Researcher: The site on this bacterial NAD(P)-dependent dehydrogenase mixes greasy side chains with charges and backbone polar groups. How can a minibinder cover the former without stranding the latter away from water?

The target is: MHGSGAMRLKYKVALVTGAGRGLGHAIAGQFAREGAHVFCCDVDESAAWACAEQILAEGGSAAAIAIDVADRAAIPAMAAQALAEQGQVDIVCNNAGVLDDFRPAADTDDALWDRVLAINLTAPFLISRAFIPSMLENGGGTFVNLASMAGLIAQAGGTAYTVSKHGVIGLTRQISADYGQRGIRANAICPGSIDTAMSRDFLKDAPEVQAIVDSVPAGRMGRPEEIAELATYLASDSSGFIHGAAMVIDGGWTIR

The 63-residue starting binder is: MSSDEERAQEILEWLRRRVEENGDPSPVYSFFLAFLANEDDMDDEEAERIEKVLKKILKEMRK

Computed backbone of the complex, before any changes:
Amino acid sequence: MHGSGAMRLKYKVALVTGAGRGLGHAIAGQFAREGAHVFCCDVDESAAWACAEQILAEGGSAAAIAIDVADRAAIPAMAAQALAEQGQVDIVCNNAGVLDDFRPAADTDDALWDRVLAINLTAPFLISRAFIPSMLENGGGTFVNLASMAGLIAQAGGTAYTVSKHGVIGLTRQISADYGQRGIRANAICPGSIDTAMSRDFLKDAPEVQAIVDSVPAGRMGRPEEIAELATYLASDSSGFIHGAAMVIDGGWTIR
Amino acid sequence: MSSDEERAQEILEWLRRRVEENGDPSPVYSFFLAFLANEDDMDDEEAERIEKVLKKILKEMRK
Repeated sequence: MHGSGAMRLKYKVALVTGAGRGLGHAIAGQFAREGAHVFCCDVDESAAWACAEQILAEGGSAAAIAIDVADRAAIPAMAAQALAEQGQVDIVCNNAGVLDDFRPAADTDDALWDRVLAINLTAPFLISRAFIPSMLENGGGTFVNLASMAGLIAQAGGTAYTVSKHGVIGLTRQISADYGQRGIRANAICPGSIDTAMSRDFLKDAPEVQAIVDSVPAGRMGRPEEIAELATYLASDSSGFIHGAAMVIDGGWTIR
Repeated sequence: MSSDEERAQEILEWLRRRVEENGDPSPVYSFFLAFLANEDDMDDEEAERIEKVLKKILKEMRK
């Protein structure tokens, strides 16, 4: 018997936004391997279905929901759907996000500002608001929010991105403080550089950038699986004393 | 000059000002680490466009 020793999310229901690719896909897969039923949410319907189908093919439990989290009206419907299908949602991973083209404040137009905040900050708030009542009725729950190093420092994104990711940390702290005694925890993950097929492709012809990557204390980029493992730990009962944390996982990029 | 070249030139000028103001090349290092950290928040089209811009920046920096 293999795989049964790491069932930290057995009988849990999780919802992951941006699950169709990247970190969300890795997190959704890891939650399912740990025993959760996973709602794979993504604006790209085919990517959401592919995530759920891969989980099912590996022997896990999943369903797909196509949703644009910038569509404020869609969020109550998504929550109602998830609750109707599973009766509860115990874990919410707010991972969907967009970058701001590294635009400084004077160069950030209204449309870019509104879109970045709508997806990166307002949507996590609306999703959290939609699930908190059900979590309280069910005796608790946990939020795992994907921030960024841009949530802790400047110049790791443009202005809208930096503000949105600092806002996610604020949202995380407030939820955990307000609802902690009623069994809800919220924590944020702040990743550094992550090794993906796209980043490996870029680095093939950029030895100067590879040297920068190699210079962080860990000597490498993080792997998506390392982020997913932290997300799983924060989602699990094993992290019950962690409330409102901004968990840096950046290979030591920002300590020196 | 294409729109990618124009955007690359804007970023390059911004980086050059920051390097000059800071007195060392650390802003360039932070910029590329930030790109690699934030890539997950780009869709495939945006990532491809930005990658082309970054390769043009690298070409200019090698001069």

Modeller: Every structure and binding effect here comes from computation rather than experiment.

Researcher: The first step edits the binder with M42Y, in a loop, and K55V, in helix 3. What happens?

Modeller: The pair is predicted to diminish binding. M42 lies against target L99 and hydrogen-bonds through its backbone to target R21, while K55 has no steady partner. Tyrosine may crowd the loop, but the variant cannot be placed reliably.

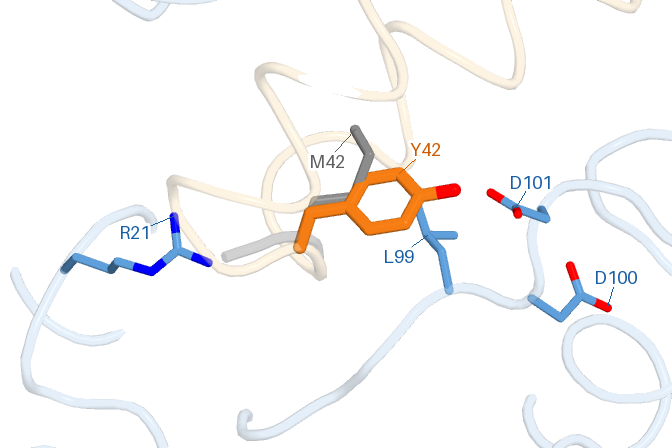
M42Y near target R21 and L99, with the old side chain gray, the new orange and target residues blue. In every panel, a dashed line is a polar contact in that particular model; the text counts only contacts that most of the models share.

Researcher: And M42F with L58V, in helix 3?

Modeller: That scores below the start. L58 touches target F202, A206 and V209, which shorter valine might struggle to reach. The loop again receives a ring, and an uncertain pose leaves either explanation open.

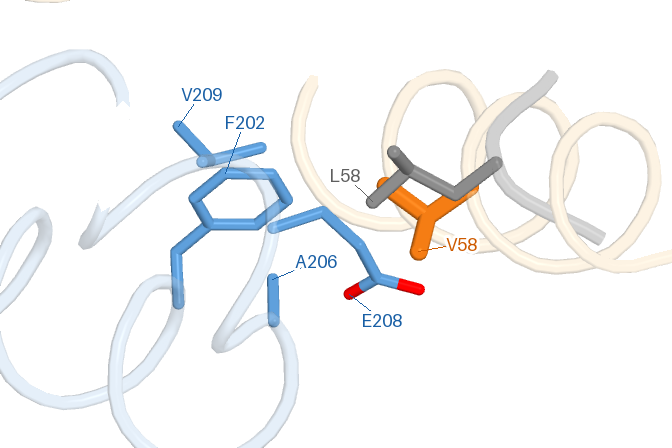
L58V beside target F202, A206 and V209.

Researcher: What about L36P and N38Q in helix 2, with L58Y?

Modeller: Predicted binding diminishes sharply. L36 contacts target S193 and S199, while N38 hydrogen-bonds to target S148, Y161 and the A156 backbone. Proline could distort the helix and glutamine overshoot those partners, though no dependable arrangement emerges.

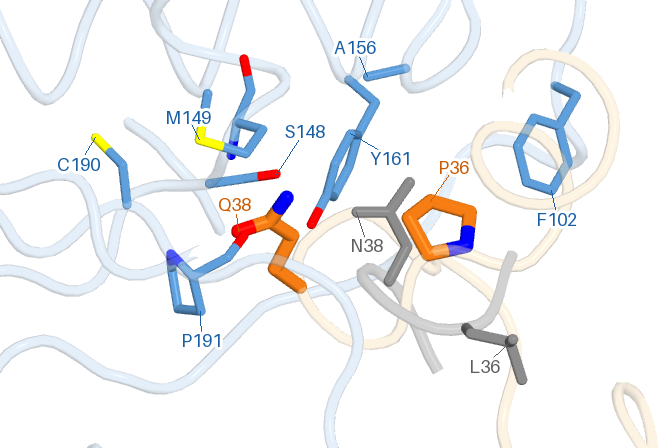
N38Q and L36P overlaid on the earlier pose, near target S148, A156 and Y161.

Researcher: R7E in helix 1, with A34G in helix 2?

Modeller: This scores below the start, with its placement unresolved. R7 forms a salt bridge with target D101, which glutamate would likely repel. Glycine removes the methyl group resting on target A156.

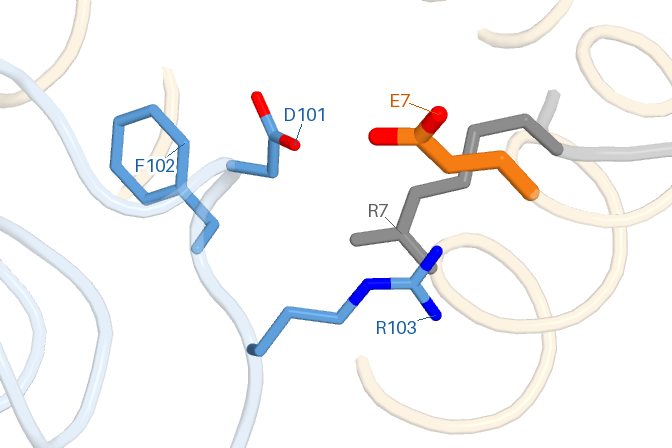
R7E beside target D101 and R103.

Researcher: How do R7K and, in helix 2, Y29L fare?

Modeller: They are predicted to diminish binding. Lysine keeps the charge but may miss arginine's hydrogen bond to the target D101 backbone, and leucine may cover target I212 less well than Y29. The new contacts are uncertain.

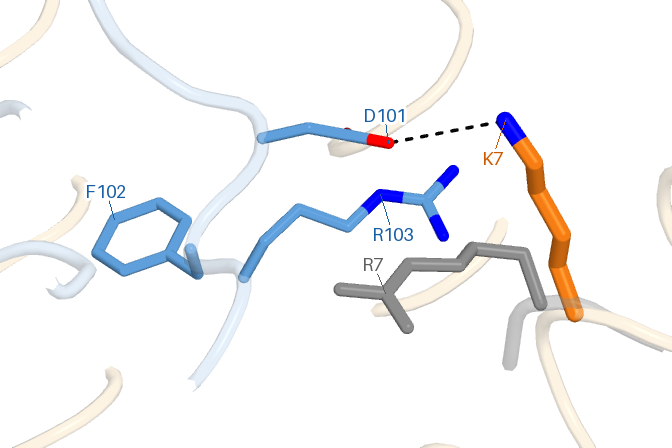
R7K beside target D101 and R103.

Researcher: Take A37D and D41S in helix 2, with E51Y in helix 3.

Modeller: The trio scores below the start and has no trustworthy pose. D41 pairs with target K165 and hydrogen-bonds to target Y161; serine cannot supply that charge. A37D puts an acid where alanine meets target G192, while E51Y alters a contact with target F202.

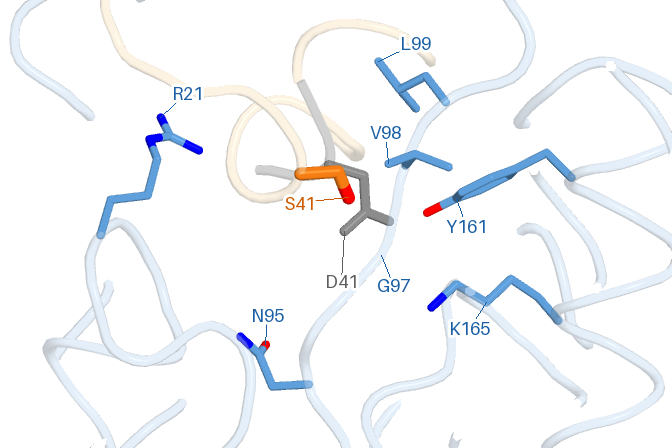
D41S among target L99, Y161 and K165.

Researcher: What of R18Q in helix 1 and E39Q in helix 2?

Modeller: Predicted binding is essentially unchanged, so the start remains the working design. Q18 loses arginine's hydrogen bond to target Q155. Q39 keeps target T196 and M198 and adds S199, so gains and losses may cancel.

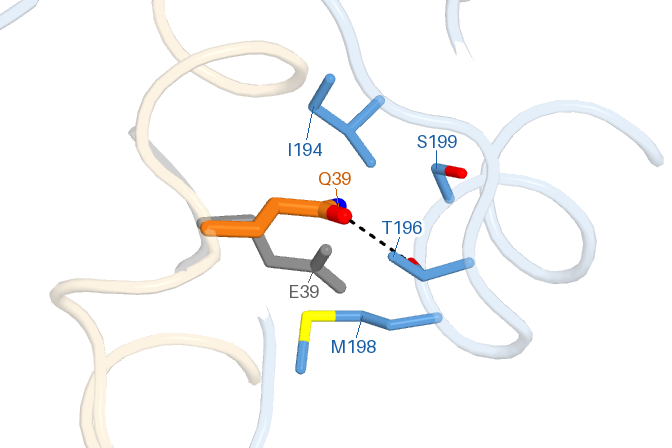
E39Q beside target T196, M198 and S199.

Researcher: And F32L with L33S, both in helix 2?

Modeller: They score far below the working design. F32 covers target F202 and V209, and L33 nestles among target I212, V213, V216 and W253. Smaller or polar replacements probably leave this greasy surface poorly covered, although their placement is unclear.

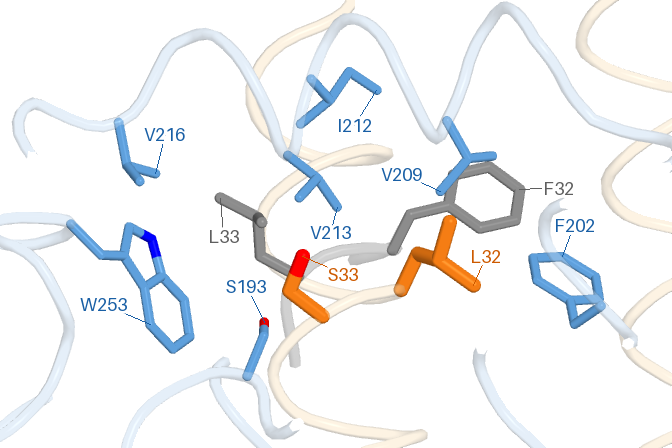
L33S and F32L overlaid on the earlier pose, near target F202, I212 and W253.

Researcher: F35K in helix 2, with M42I?

Modeller: These are predicted to diminish binding greatly. F35 only grazes target F102, and the variant has no reliable pose, so the contacts do not explain so large a loss.

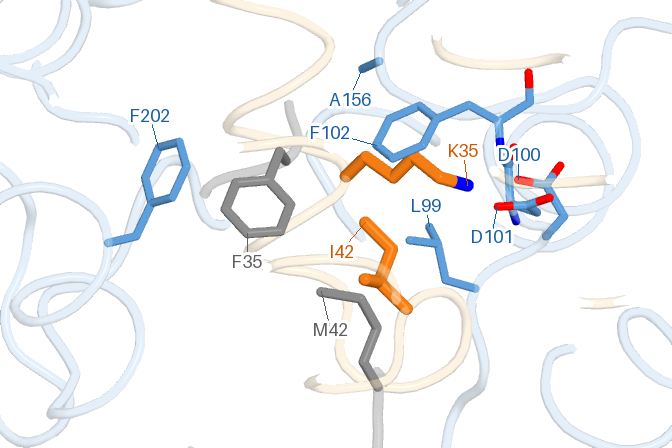
F35K and M42I overlaid on the earlier pose, near target L99 and F102.

Researcher: Suppose E39Q returns alongside R7F.

Modeller: That is predicted to boost binding, and both edits enter the working design. F7 gives up the salt bridge and hydrogen bond to target D101 but still lies against it and target R103, without arginine's like charge beside the latter. Q39 adds hydrogen bonds to the target I194 and S199 backbones. Either edit could contribute.

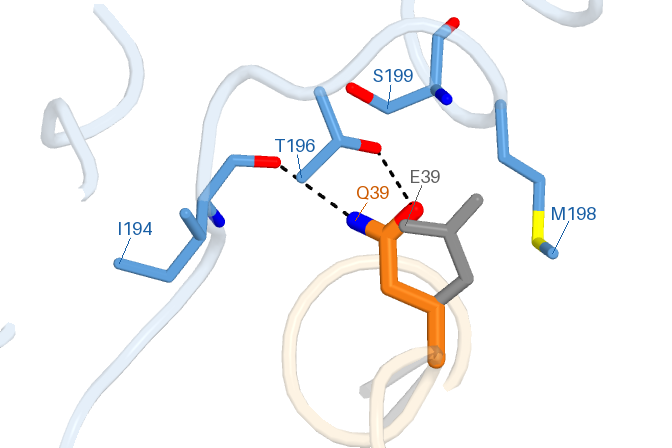
E39Q among target I194, T196 and S199.

Researcher: What about D40I in helix 2, with I50K and L54W in helix 3?

Modeller: This step scores far below the working design. I40 loses aspartate's hydrogen bonds with target R21 and L23. K50 gains a salt bridge to target D101 but leaves target F102, which W54 now reaches. The lost polar anchoring may outweigh those additions.

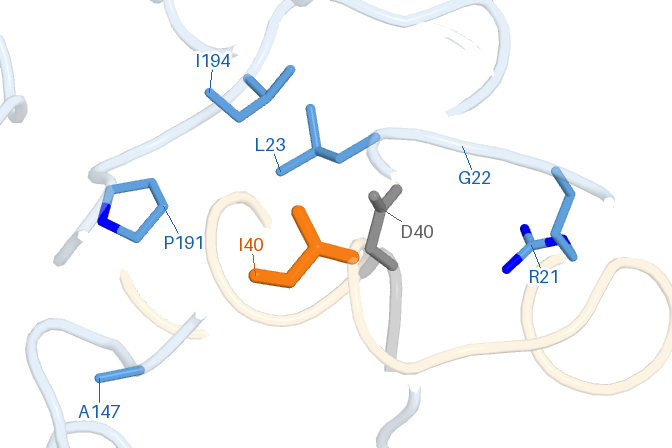
D40I beside target R21, G22 and L23.

Researcher: W14I in helix 1, together with L33M?

Modeller: The pair scores above the working design and is kept. I14 reaches target P104, where tryptophan had no steady contact. M33 retains target I212, V213 and W253, though it loses V216 and a hydrogen bond to S193. The new nonpolar contact may help, but neither edit is isolated.

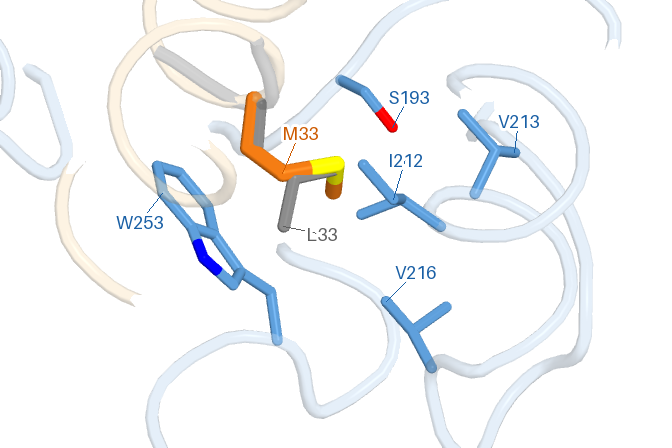
L33M among target I212, V213 and W253.

Researcher: How about I11M in helix 1, Q39F and M42W?

Modeller: Predicted binding diminishes steeply. M11 still touches target F102, and W42 keeps the loop's contacts, but F39 cannot make glutamine's hydrogen bonds to target I194 and T196. Binder D41 also loses its backbone bond to target L99, suggesting that the rings disturb the polar network.

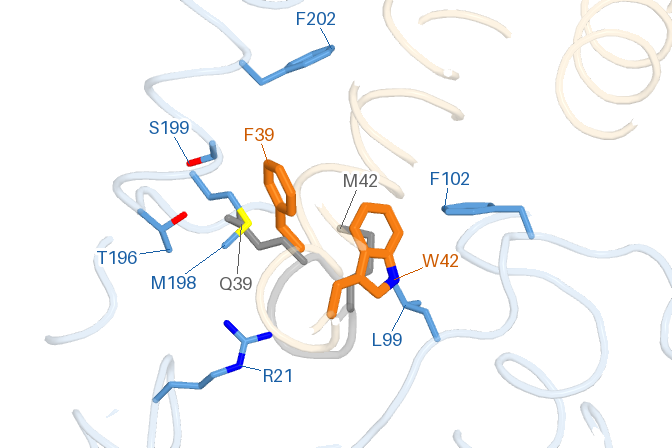
Q39F and M42W near target L99, T196 and M198.

Researcher: And F7Y, M42A and, in helix 3, E46Q?

Modeller: Together they are predicted to boost binding, and all are carried forward. Y7 adds a hydrogen bond to the target D101 backbone. Q46 removes a negative charge beside that acid and hydrogen-bonds to it and to the target L99 backbone, plausibly replacing repulsion with attraction. A42 keeps its backbone bond to target R21 but releases target L99, which binder F35 now touches.

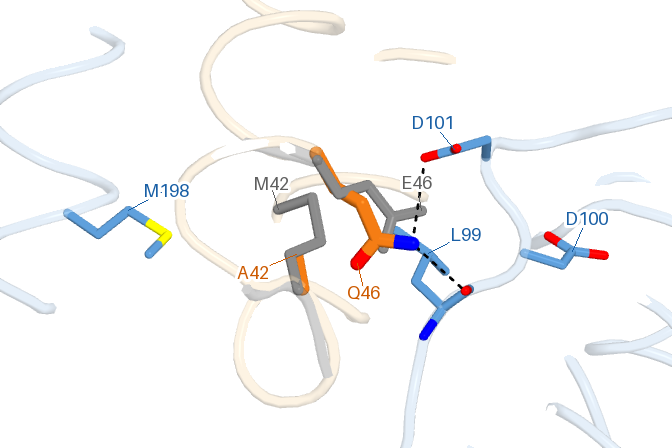
E46Q and M42A near target L99 and D101.

Researcher: What do S30N and F31M in helix 2 do with R49Y in helix 3?

Modeller: They score far below the working design. N30 gains a hydrogen bond to target W253, but M31 only brushes target F102, where phenylalanine rested. Y49 also forfeits arginine's salt bridge to target D101. Both losses may matter.

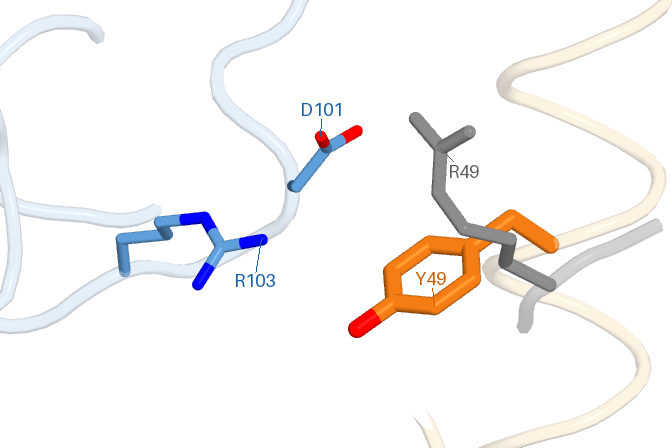
R49Y beside target D101 and R103.

Researcher: And F31M with A34G?

Modeller: That is predicted to diminish binding markedly. M31 maintains contact with target F102 here, but G34 scarcely reaches target F102 and A156, which alanine covered. Glycine may also loosen the helix, and methionine may be a poor substitute for an aromatic ring.

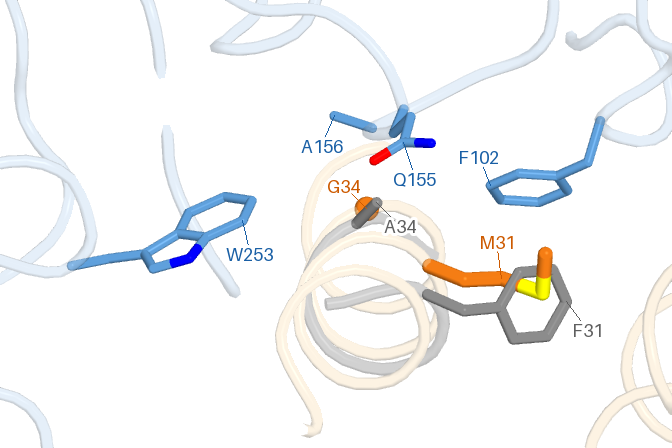
A34G and F31M near target F102 and A156.

Researcher: Which design comes out best overall?

Modeller: The one carrying R7Y, W14I, L33M, E39Q, M42A and E46Q, which scores far above the start.

Its sequence is: MSSDEEYAQEILEILRRRVEENGDPSPVYSFFMAFLANQDDADDEQAERIEKVLKKILKEMRK

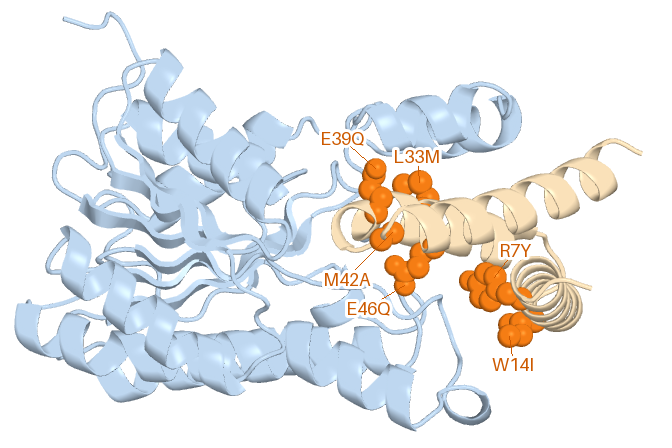
The final complex, with the target pale blue, the binder pale orange and side chains changed from the start as orange spheres.

Researcher: So what does this target want from a binder?

Modeller: The predictions favor a helix 2 that runs from nonpolar to polar. Binder F31, F32, A34 and F35 cover the surface around target F102 and F202, while a sizeable hydrophobic residue at 33 meets target I212 and W253. Binder N38, Q39 and D40 then supply hydrogen bonds, and acidic D41 pairs with target K165.

Around target D101 and R103, they favor an aromatic residue at binder position 7, a neutral amide at 46 and a positive charge at 49. Isoleucine at 14 and small alanine at 42 accompany gains. They disfavor rings or branching at 42, proline or glycine in helix 2, shrinking its hydrophobic side chains, and swapping its polar anchors for greasy ones. Because the edits come in groups, each single-position preference remains an inference.